Interviewer: What surface of the target does the binder cover?

Designer: The binder, a nanobody, covers a patch of helices and loops on a DUF6508 domain-containing protein from Rhodococcus, where acidic side chains lie among hydrophobic ones. Every structure and binding effect discussed here is computed, not measured.

Interviewer: The target sequence is: MGTELDDAPFIEAIDAMTPRDWEELRSLVSNLDSYSSSCARDDTAAAEASADLSVVGWAWDFLHDRGLIVPFDWPSWEGKAVLELSDPRPIGHASAADCLRYLTVSVRADRYVVGAFESYVEDGLMGSLLRRLLETTGNAS

The starting binder, numbered sequentially rather than by an antibody scheme, is: QVQLQESGGGLVQAGGSLRLSCAVSGIRFFVRNVYWYRQAPGKQRELVAIIPLLGAPKYADSAKGRFTISRDNTKNTVYLQMDNLKPEDTAVYYCNAIWQFREYWGQGTQVTVSS

Backbone model:
Amino acid sequence: MGTELDDAPFIEAIDAMTPRDWEELRSLVSNLDSYSSSCARDDTAAAEASADLSVVGWAWDFLHDRGLIVPFDWPSWEGKAVLELSDPRPIGHASAADCLRYLTVSVRADRYVVGAFESYVEDGLMGSLLRRLLETTGNAS
Amino acid sequence: QVQLQESGGGLVQAGGSLRLSCAVSGIRFFVRNVYWYRQAPGKQRELVAIIPLLGAPKYADSAKGRFTISRDNTKNTVYLQMDNLKPEDTAVYYCNAIWQFREYWGQGTQVTVSS
Repeated sequence: MGTELDDAPFIEAIDAMTPRDWEELRSLVSNLDSYSSSCARDDTAAAEASADLSVVGWAWDFLHDRGLIVPFDWPSWEGKAVLELSDPRPIGHASAADCLRYLTVSVRADRYVVGAFESYVEDGLMGSLLRRLLETTGNAS
Repeated sequence: QVQLQESGGGLVQAGGSLRLSCAVSGIRFFVRNVYWYRQAPGKQRELVAIIPLLGAPKYADSAKGRFTISRDNTKNTVYLQMDNLKPEDTAVYYCNAIWQFREYWGQGTQVTVSS
């Protein structure tokens, strides 16, 4: 049945971000894009990119340390289909709160599928979500 | 380079079973969704089953109750178990995945069900 989503805790998390945090996020997105692009270009570059997991750890730590992983009942949330079906269209229309919902799901999925978070980074989904967050909050540049 | 390779097709009598495999290579981790499609001669390609990374598999009506899709992420391989096969299941079966928002297809594996 239609359950109204509560955006307040997500908006609070966003509002707690400082200008320095947004600046770091822009750098992180650039590094995630470089990592994902290296994975796509050729077998040698892909092997070298996959050996450099430091950007994965950076993304993981940033999300946790800045409070962007906000608890909610994600297993019941129909919106998680974006991560399941790899459909990019909903990302382009996501609100800032939904971006945090997707980010929370991406981290929590690792409890159920070991390596899920790494796969979202390698696939370019993580970079896309974080870029959208920057866009929705006016912090892309 | 991402590559998908199907295997396990062949000739089987009606009522029999086959297990198809889709091995994904060229990535360190694993793709999110994997799709099985089939295409009979002269017909359009049709979806058979979907297995997401999170959540329950989904099946076309023609496959429900007879086909089971599963995945082994440690081998980056997806399986389609096909039971109680019928002549109308005769087709080339393709696996399909999306990675970095690009679509990848395998070469296909022929399944032939004789009456």

Does the binder edit L54->D send binding up, down or leave it flat?

Designer: Down, in the prediction. L54, in CDR2, rests against target A109, and with aspartate there is no reliable bound structure. A charge probably suits that nonpolar contact poorly.

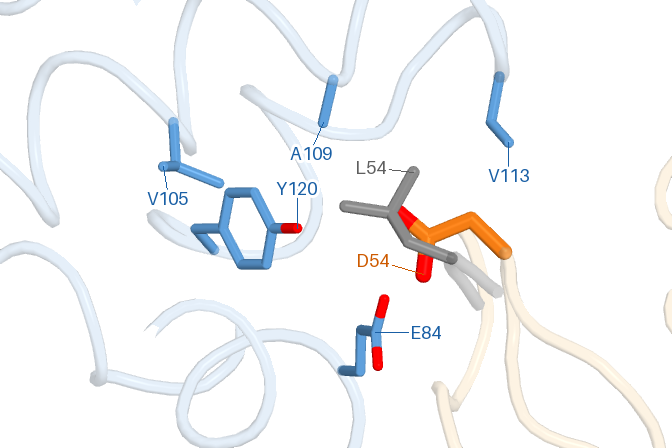
L54->D is shown near target E84, V105 and A109, with the old side chain gray, the new one orange and target residues blue. The close-ups each come from a single predicted structure, whose polar contacts are dashed; the text follows the consensus of the predictions, so the two can differ.

Interviewer: Could I27->K with F101->H give a tighter hold?

Designer: No, a looser one is predicted. I27, in CDR1, only grazes target E122, while F101, in CDR3, lies against target P88 and G124. The design has no dependable pose. Histidine may weaken that packing, but either edit could be responsible.

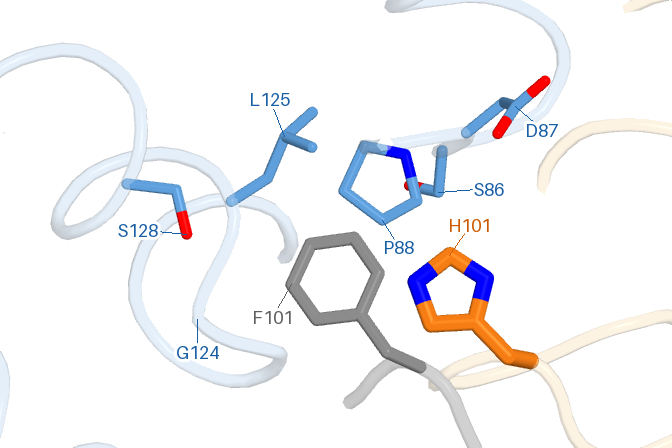
F101->H is shown beside target P88, G124 and L125.

Interviewer: Would N33->Y, G55->R and F101->V together raise or lower binding?

Designer: Lower it, the prediction says. N33 hydrogen-bonds to the backbone of target E84, which G55 brushes. Larger residues might crowd that spot, and valine offers less surface than F101, but no clear pose emerges to separate these explanations.

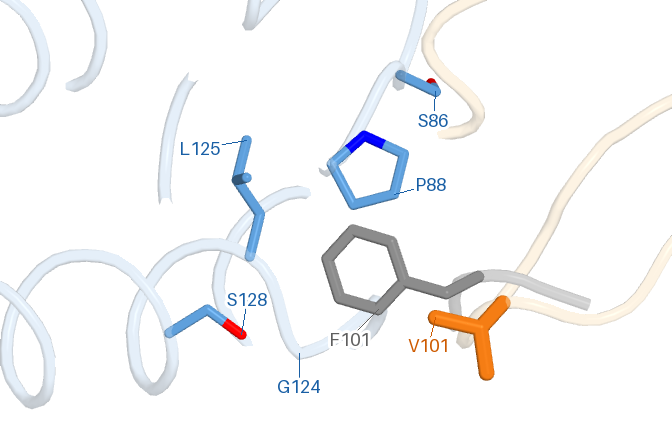
F101->V is laid onto the earlier design's pose near target P88 and G124.

Interviewer: Up, down or flat for F29->M with G55->I?

Designer: Up by a large predicted margin, making this the best design so far. M29 keeps the ring's contacts with target E118, S119 and E122 and adds G115. I55 lightly touches target K80 as well as E84. Elsewhere, binder R28 gains a salt bridge to target E118, and binder Q1 meets target D42. Flexible methionine may fit this helix better, though the edits share the credit.

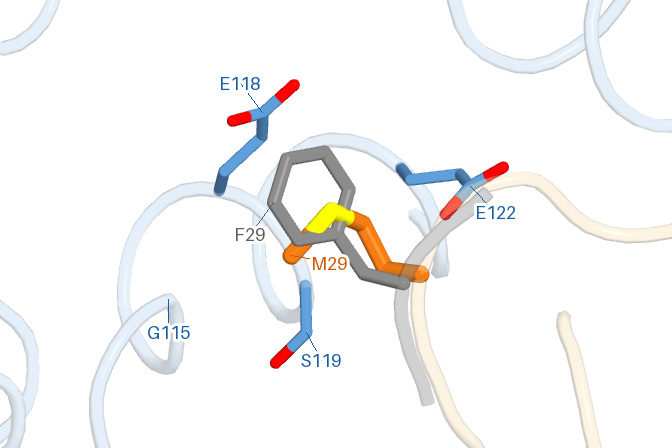
F29->M is shown against target G115, E118, S119 and E122.

Interviewer: Could adding R28->K, R32->E and P52->R tighten the hold?

Designer: No, the modelled hold is far looser, with no settled pose. Beforehand, R28 pairs with target E118, and P52 rests on target E84. R32 pairs with target D123 and hydrogen-bonds to the target backbone at L83 and L85. Glutamate there would plausibly repel D123, though the other edits may also hurt.

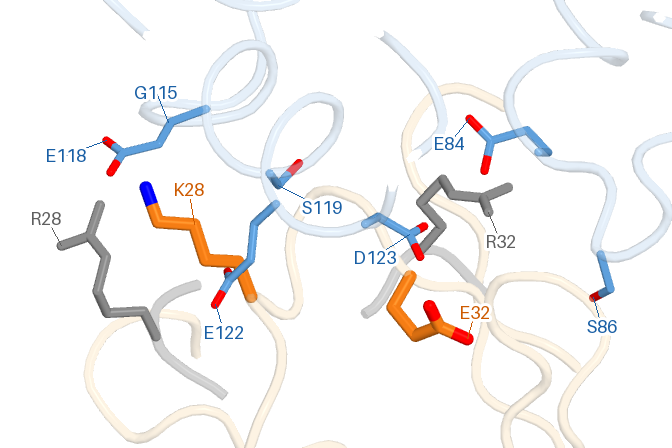
R32->E and R28->K are laid onto the earlier design's pose near target E118, E122 and D123.

Interviewer: Would F101->W be expected to raise or lower binding?

Designer: Raise it, most likely, and the edit carries forward. Tryptophan keeps the contacts with target P88 and L125 and adds S86, D87 and I91, although binder Q1 leaves target D42. The broader ring probably helps by covering more of this loop.

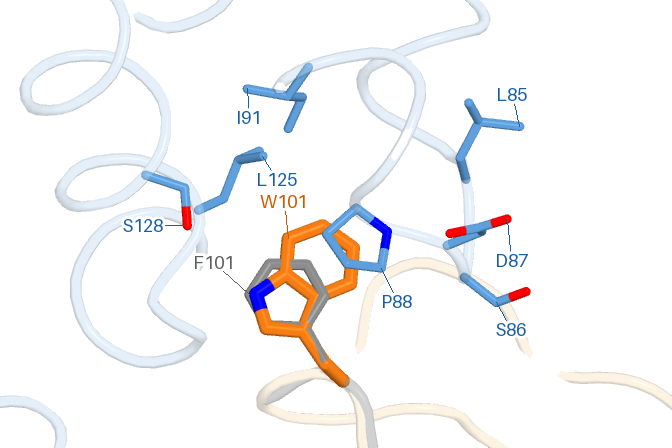
F101->W is shown among target S86, D87, P88, I91 and L125.

Interviewer: Which way does binding go with I27->N, I98->L and W101->F?

Designer: Up, as computed, and all three are kept. N27 still grazes target E122, and L98 still meets target S86. The restored F101 loses target I91 but gains G124 and a backbone hydrogen bond to S86. Other contacts shift too, with binder I55 reaching target A81. The interface seems to resettle, so this does not show that phenylalanine alone beats tryptophan.

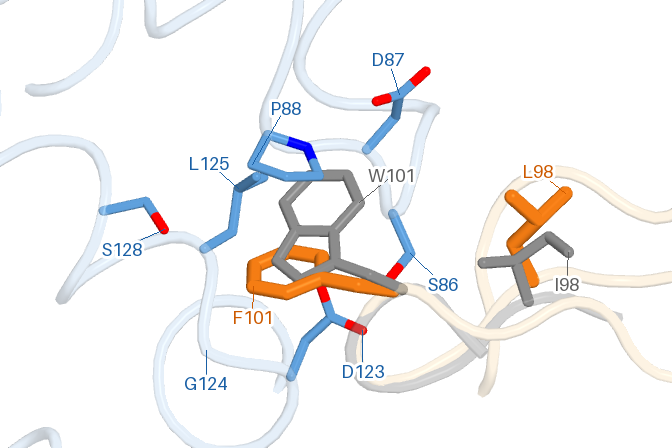
W101->F and I98->L are shown near target S86, P88 and G124.

Interviewer: Could P52->L strengthen the grip?

Designer: No, the predicted grip stays similar, so proline remains. Both residues lie against target E84, while binder R32 and N33 trade some contacts for others. Those gains and losses may cancel.

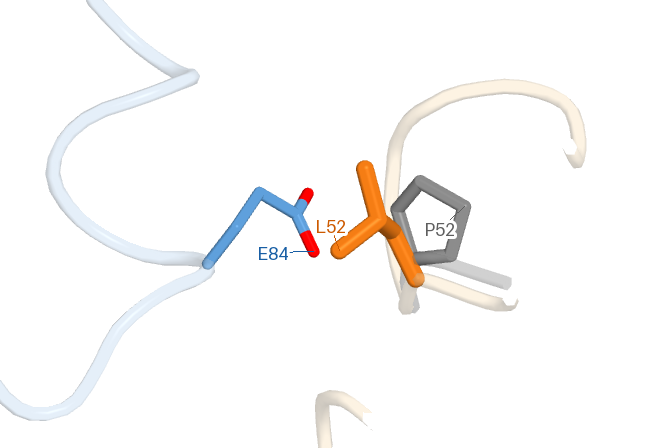
P52->L is shown beside target E84.

Interviewer: Relative to the best design so far, would L54->Y raise or lower binding?

Designer: Lower it sharply, by the prediction. L54 touches target A109 and makes a backbone hydrogen bond to target E84. Tyrosine leaves no trustworthy pose, perhaps because its ring is too bulky.

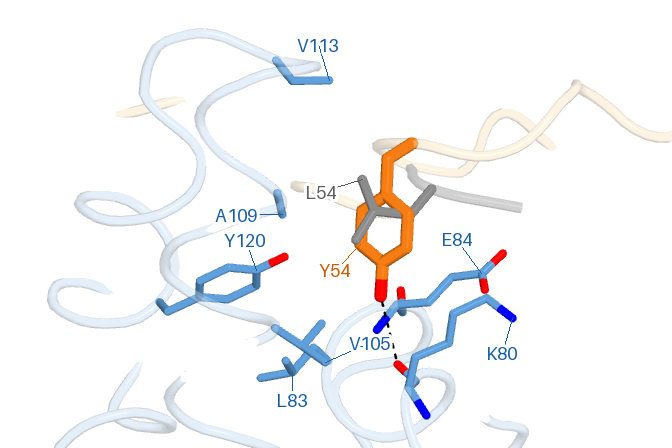
L54->Y is shown near target E84, V105 and A109.

Interviewer: Up, down or flat with L98->H and W99->R?

Designer: Far down, as modelled, with the binder's placement uncertain. L98 contacts target S86, and W99 spreads across target S119, E122 and D123. Arginine might seem suited to those acids, but hydrophobic packing at one or both positions may matter more.

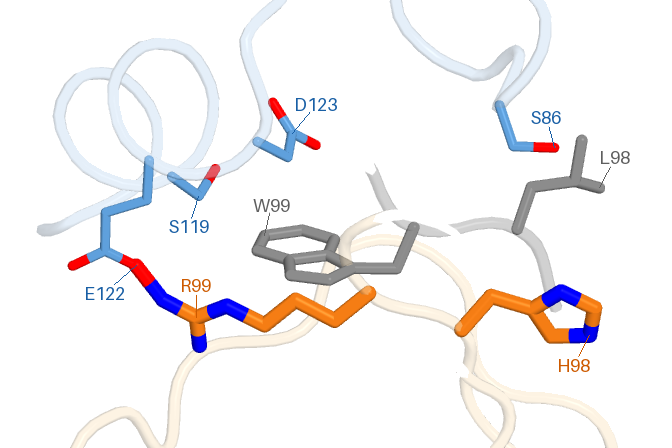
W99->R and L98->H are shown with target S86, S119, E122 and D123.

Interviewer: Could L54->R give a tighter hold?

Designer: No, a much looser one is expected. No convincing pose replaces leucine's contacts with target A109 and E84. Since aspartate and tyrosine also lose, the site probably prefers a moderately sized, nonpolar side chain.

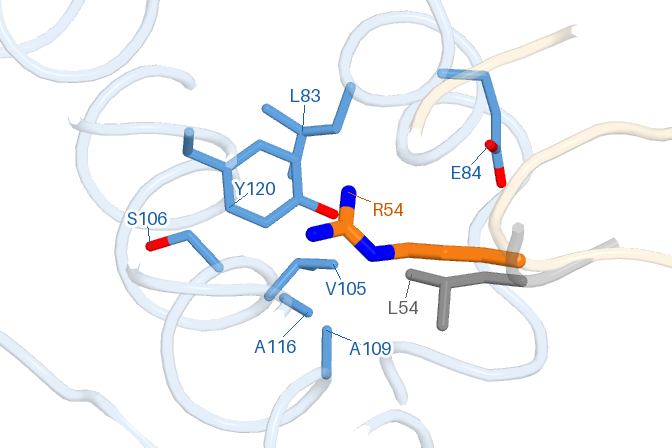
L54->R is laid onto the earlier design's pose near target E84, V105 and A109.

Interviewer: Would G26->N raise or lower binding?

Designer: Lower it greatly, in the computation. G26, in CDR1, has no consistent target contact, yet the design loses its defined pose. The contacts don't explain this, but glycine may permit a backbone shape the loop needs.

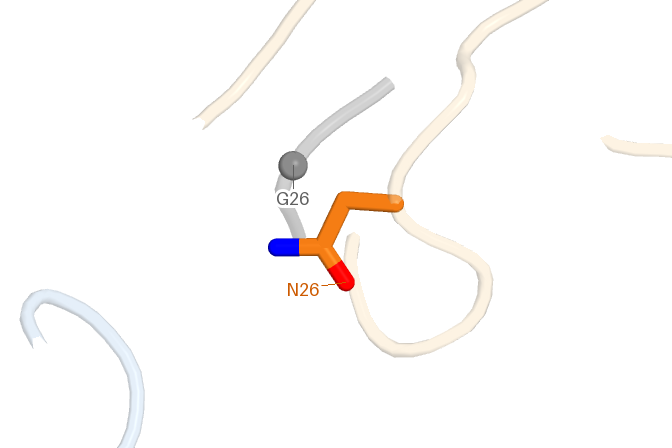
G26->N is shown with no target residue close enough to draw.

Interviewer: Does Y35->W move binding up, down or neither?

Designer: Up, in the prediction, and it carries forward. Binder Y35 hardly reaches target L85, whereas tryptophan packs against it, as binder L98 now does. Burying that leucine plausibly outweighs losing the hydrogen bond from binder R32 to its backbone.

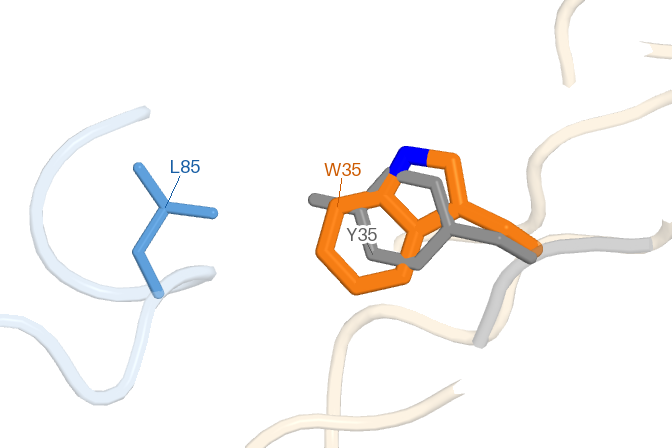
Y35->W is shown beside target L85.

Interviewer: Could N27->Y, L54->Y and F101->L together tighten the hold?

Designer: No, the computed hold is far looser and the pose unresolved. N27 only skims target E122, but L54 meets target A109, and F101 covers target S86 through P88, G124 and L125. L54->Y loses heavily by itself, so it may be explanation enough.

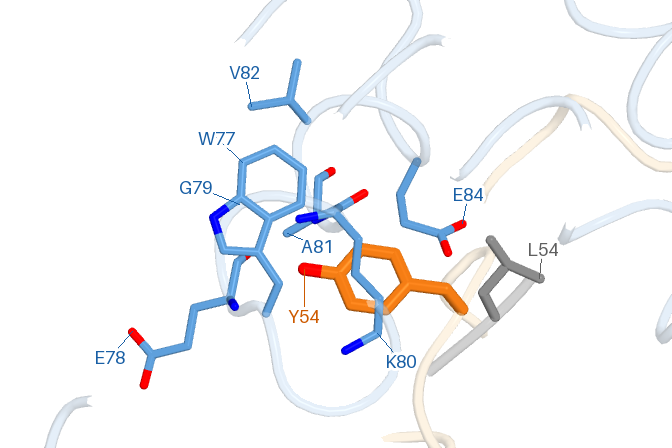
L54->Y is laid onto the earlier design's pose near target K80, A81 and E84.

Interviewer: Would R28->Y be expected to raise or lower binding?

Designer: Lower it substantially, the prediction suggests. Tyrosine still touches target E122 but loses the backbone hydrogen bond to it and the salt bridge to target E118. Binder M29 also loses packing against target S119 and E122. New contacts from binder R32 and W99 apparently cannot compensate.

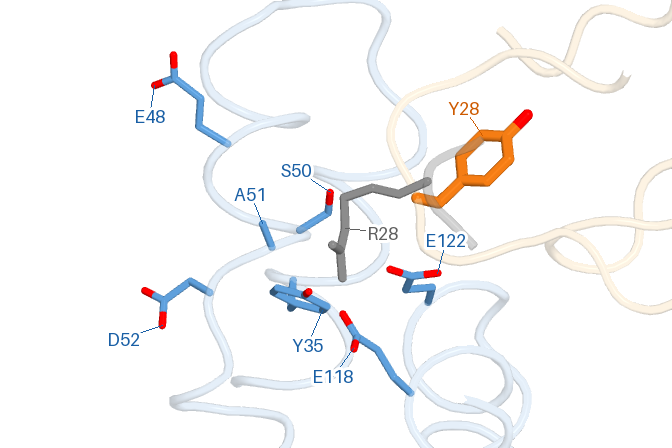
R28->Y is shown with target E48, D52, E118 and E122.

Interviewer: Which design is best overall?

Designer: The one carrying I27->N, F29->M, Y35->W, G55->I and I98->L. It is predicted to bind far better than the start, with a confidently modelled interface. Its sequence is: QVQLQESGGGLVQAGGSLRLSCAVSGNRMFVRNVWWYRQAPGKQRELVAIIPLLIAPKYADSAKGRFTISRDNTKNTVYLQMDNLKPEDTAVYYCNALWQFREYWGQGTQVTVSS

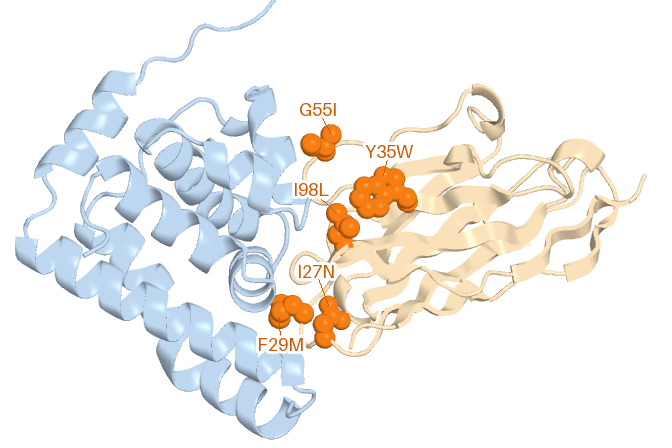
The whole final complex is shown with the target pale blue, the binder pale orange and side chains that differ from the start as orange spheres.

Interviewer: What does this target want from a binder?

Designer: The predictions favor arginines at binder positions 28 and 32, pairing with target E118 and D123, amid hydrophobic packing. Binder M29 and F30 cover the stretch around target G115, while binder W35 and L98 meet target L85. Binder L54 fits against target A109, and the CDR2 backbone hydrogen-bonds to target E84. In CDR3, aromatic rings are favored at 99, over target E122 and D123, and at 101, over target P88 and L125.

The predictions argue against charge or a bulky ring at binder position 54, tyrosine at 28 and asparagine in place of G26. Reversing the charge at 32, putting arginine at 99 and going smaller than phenylalanine at 101 also look unfavorable, though that evidence comes only from combined edits.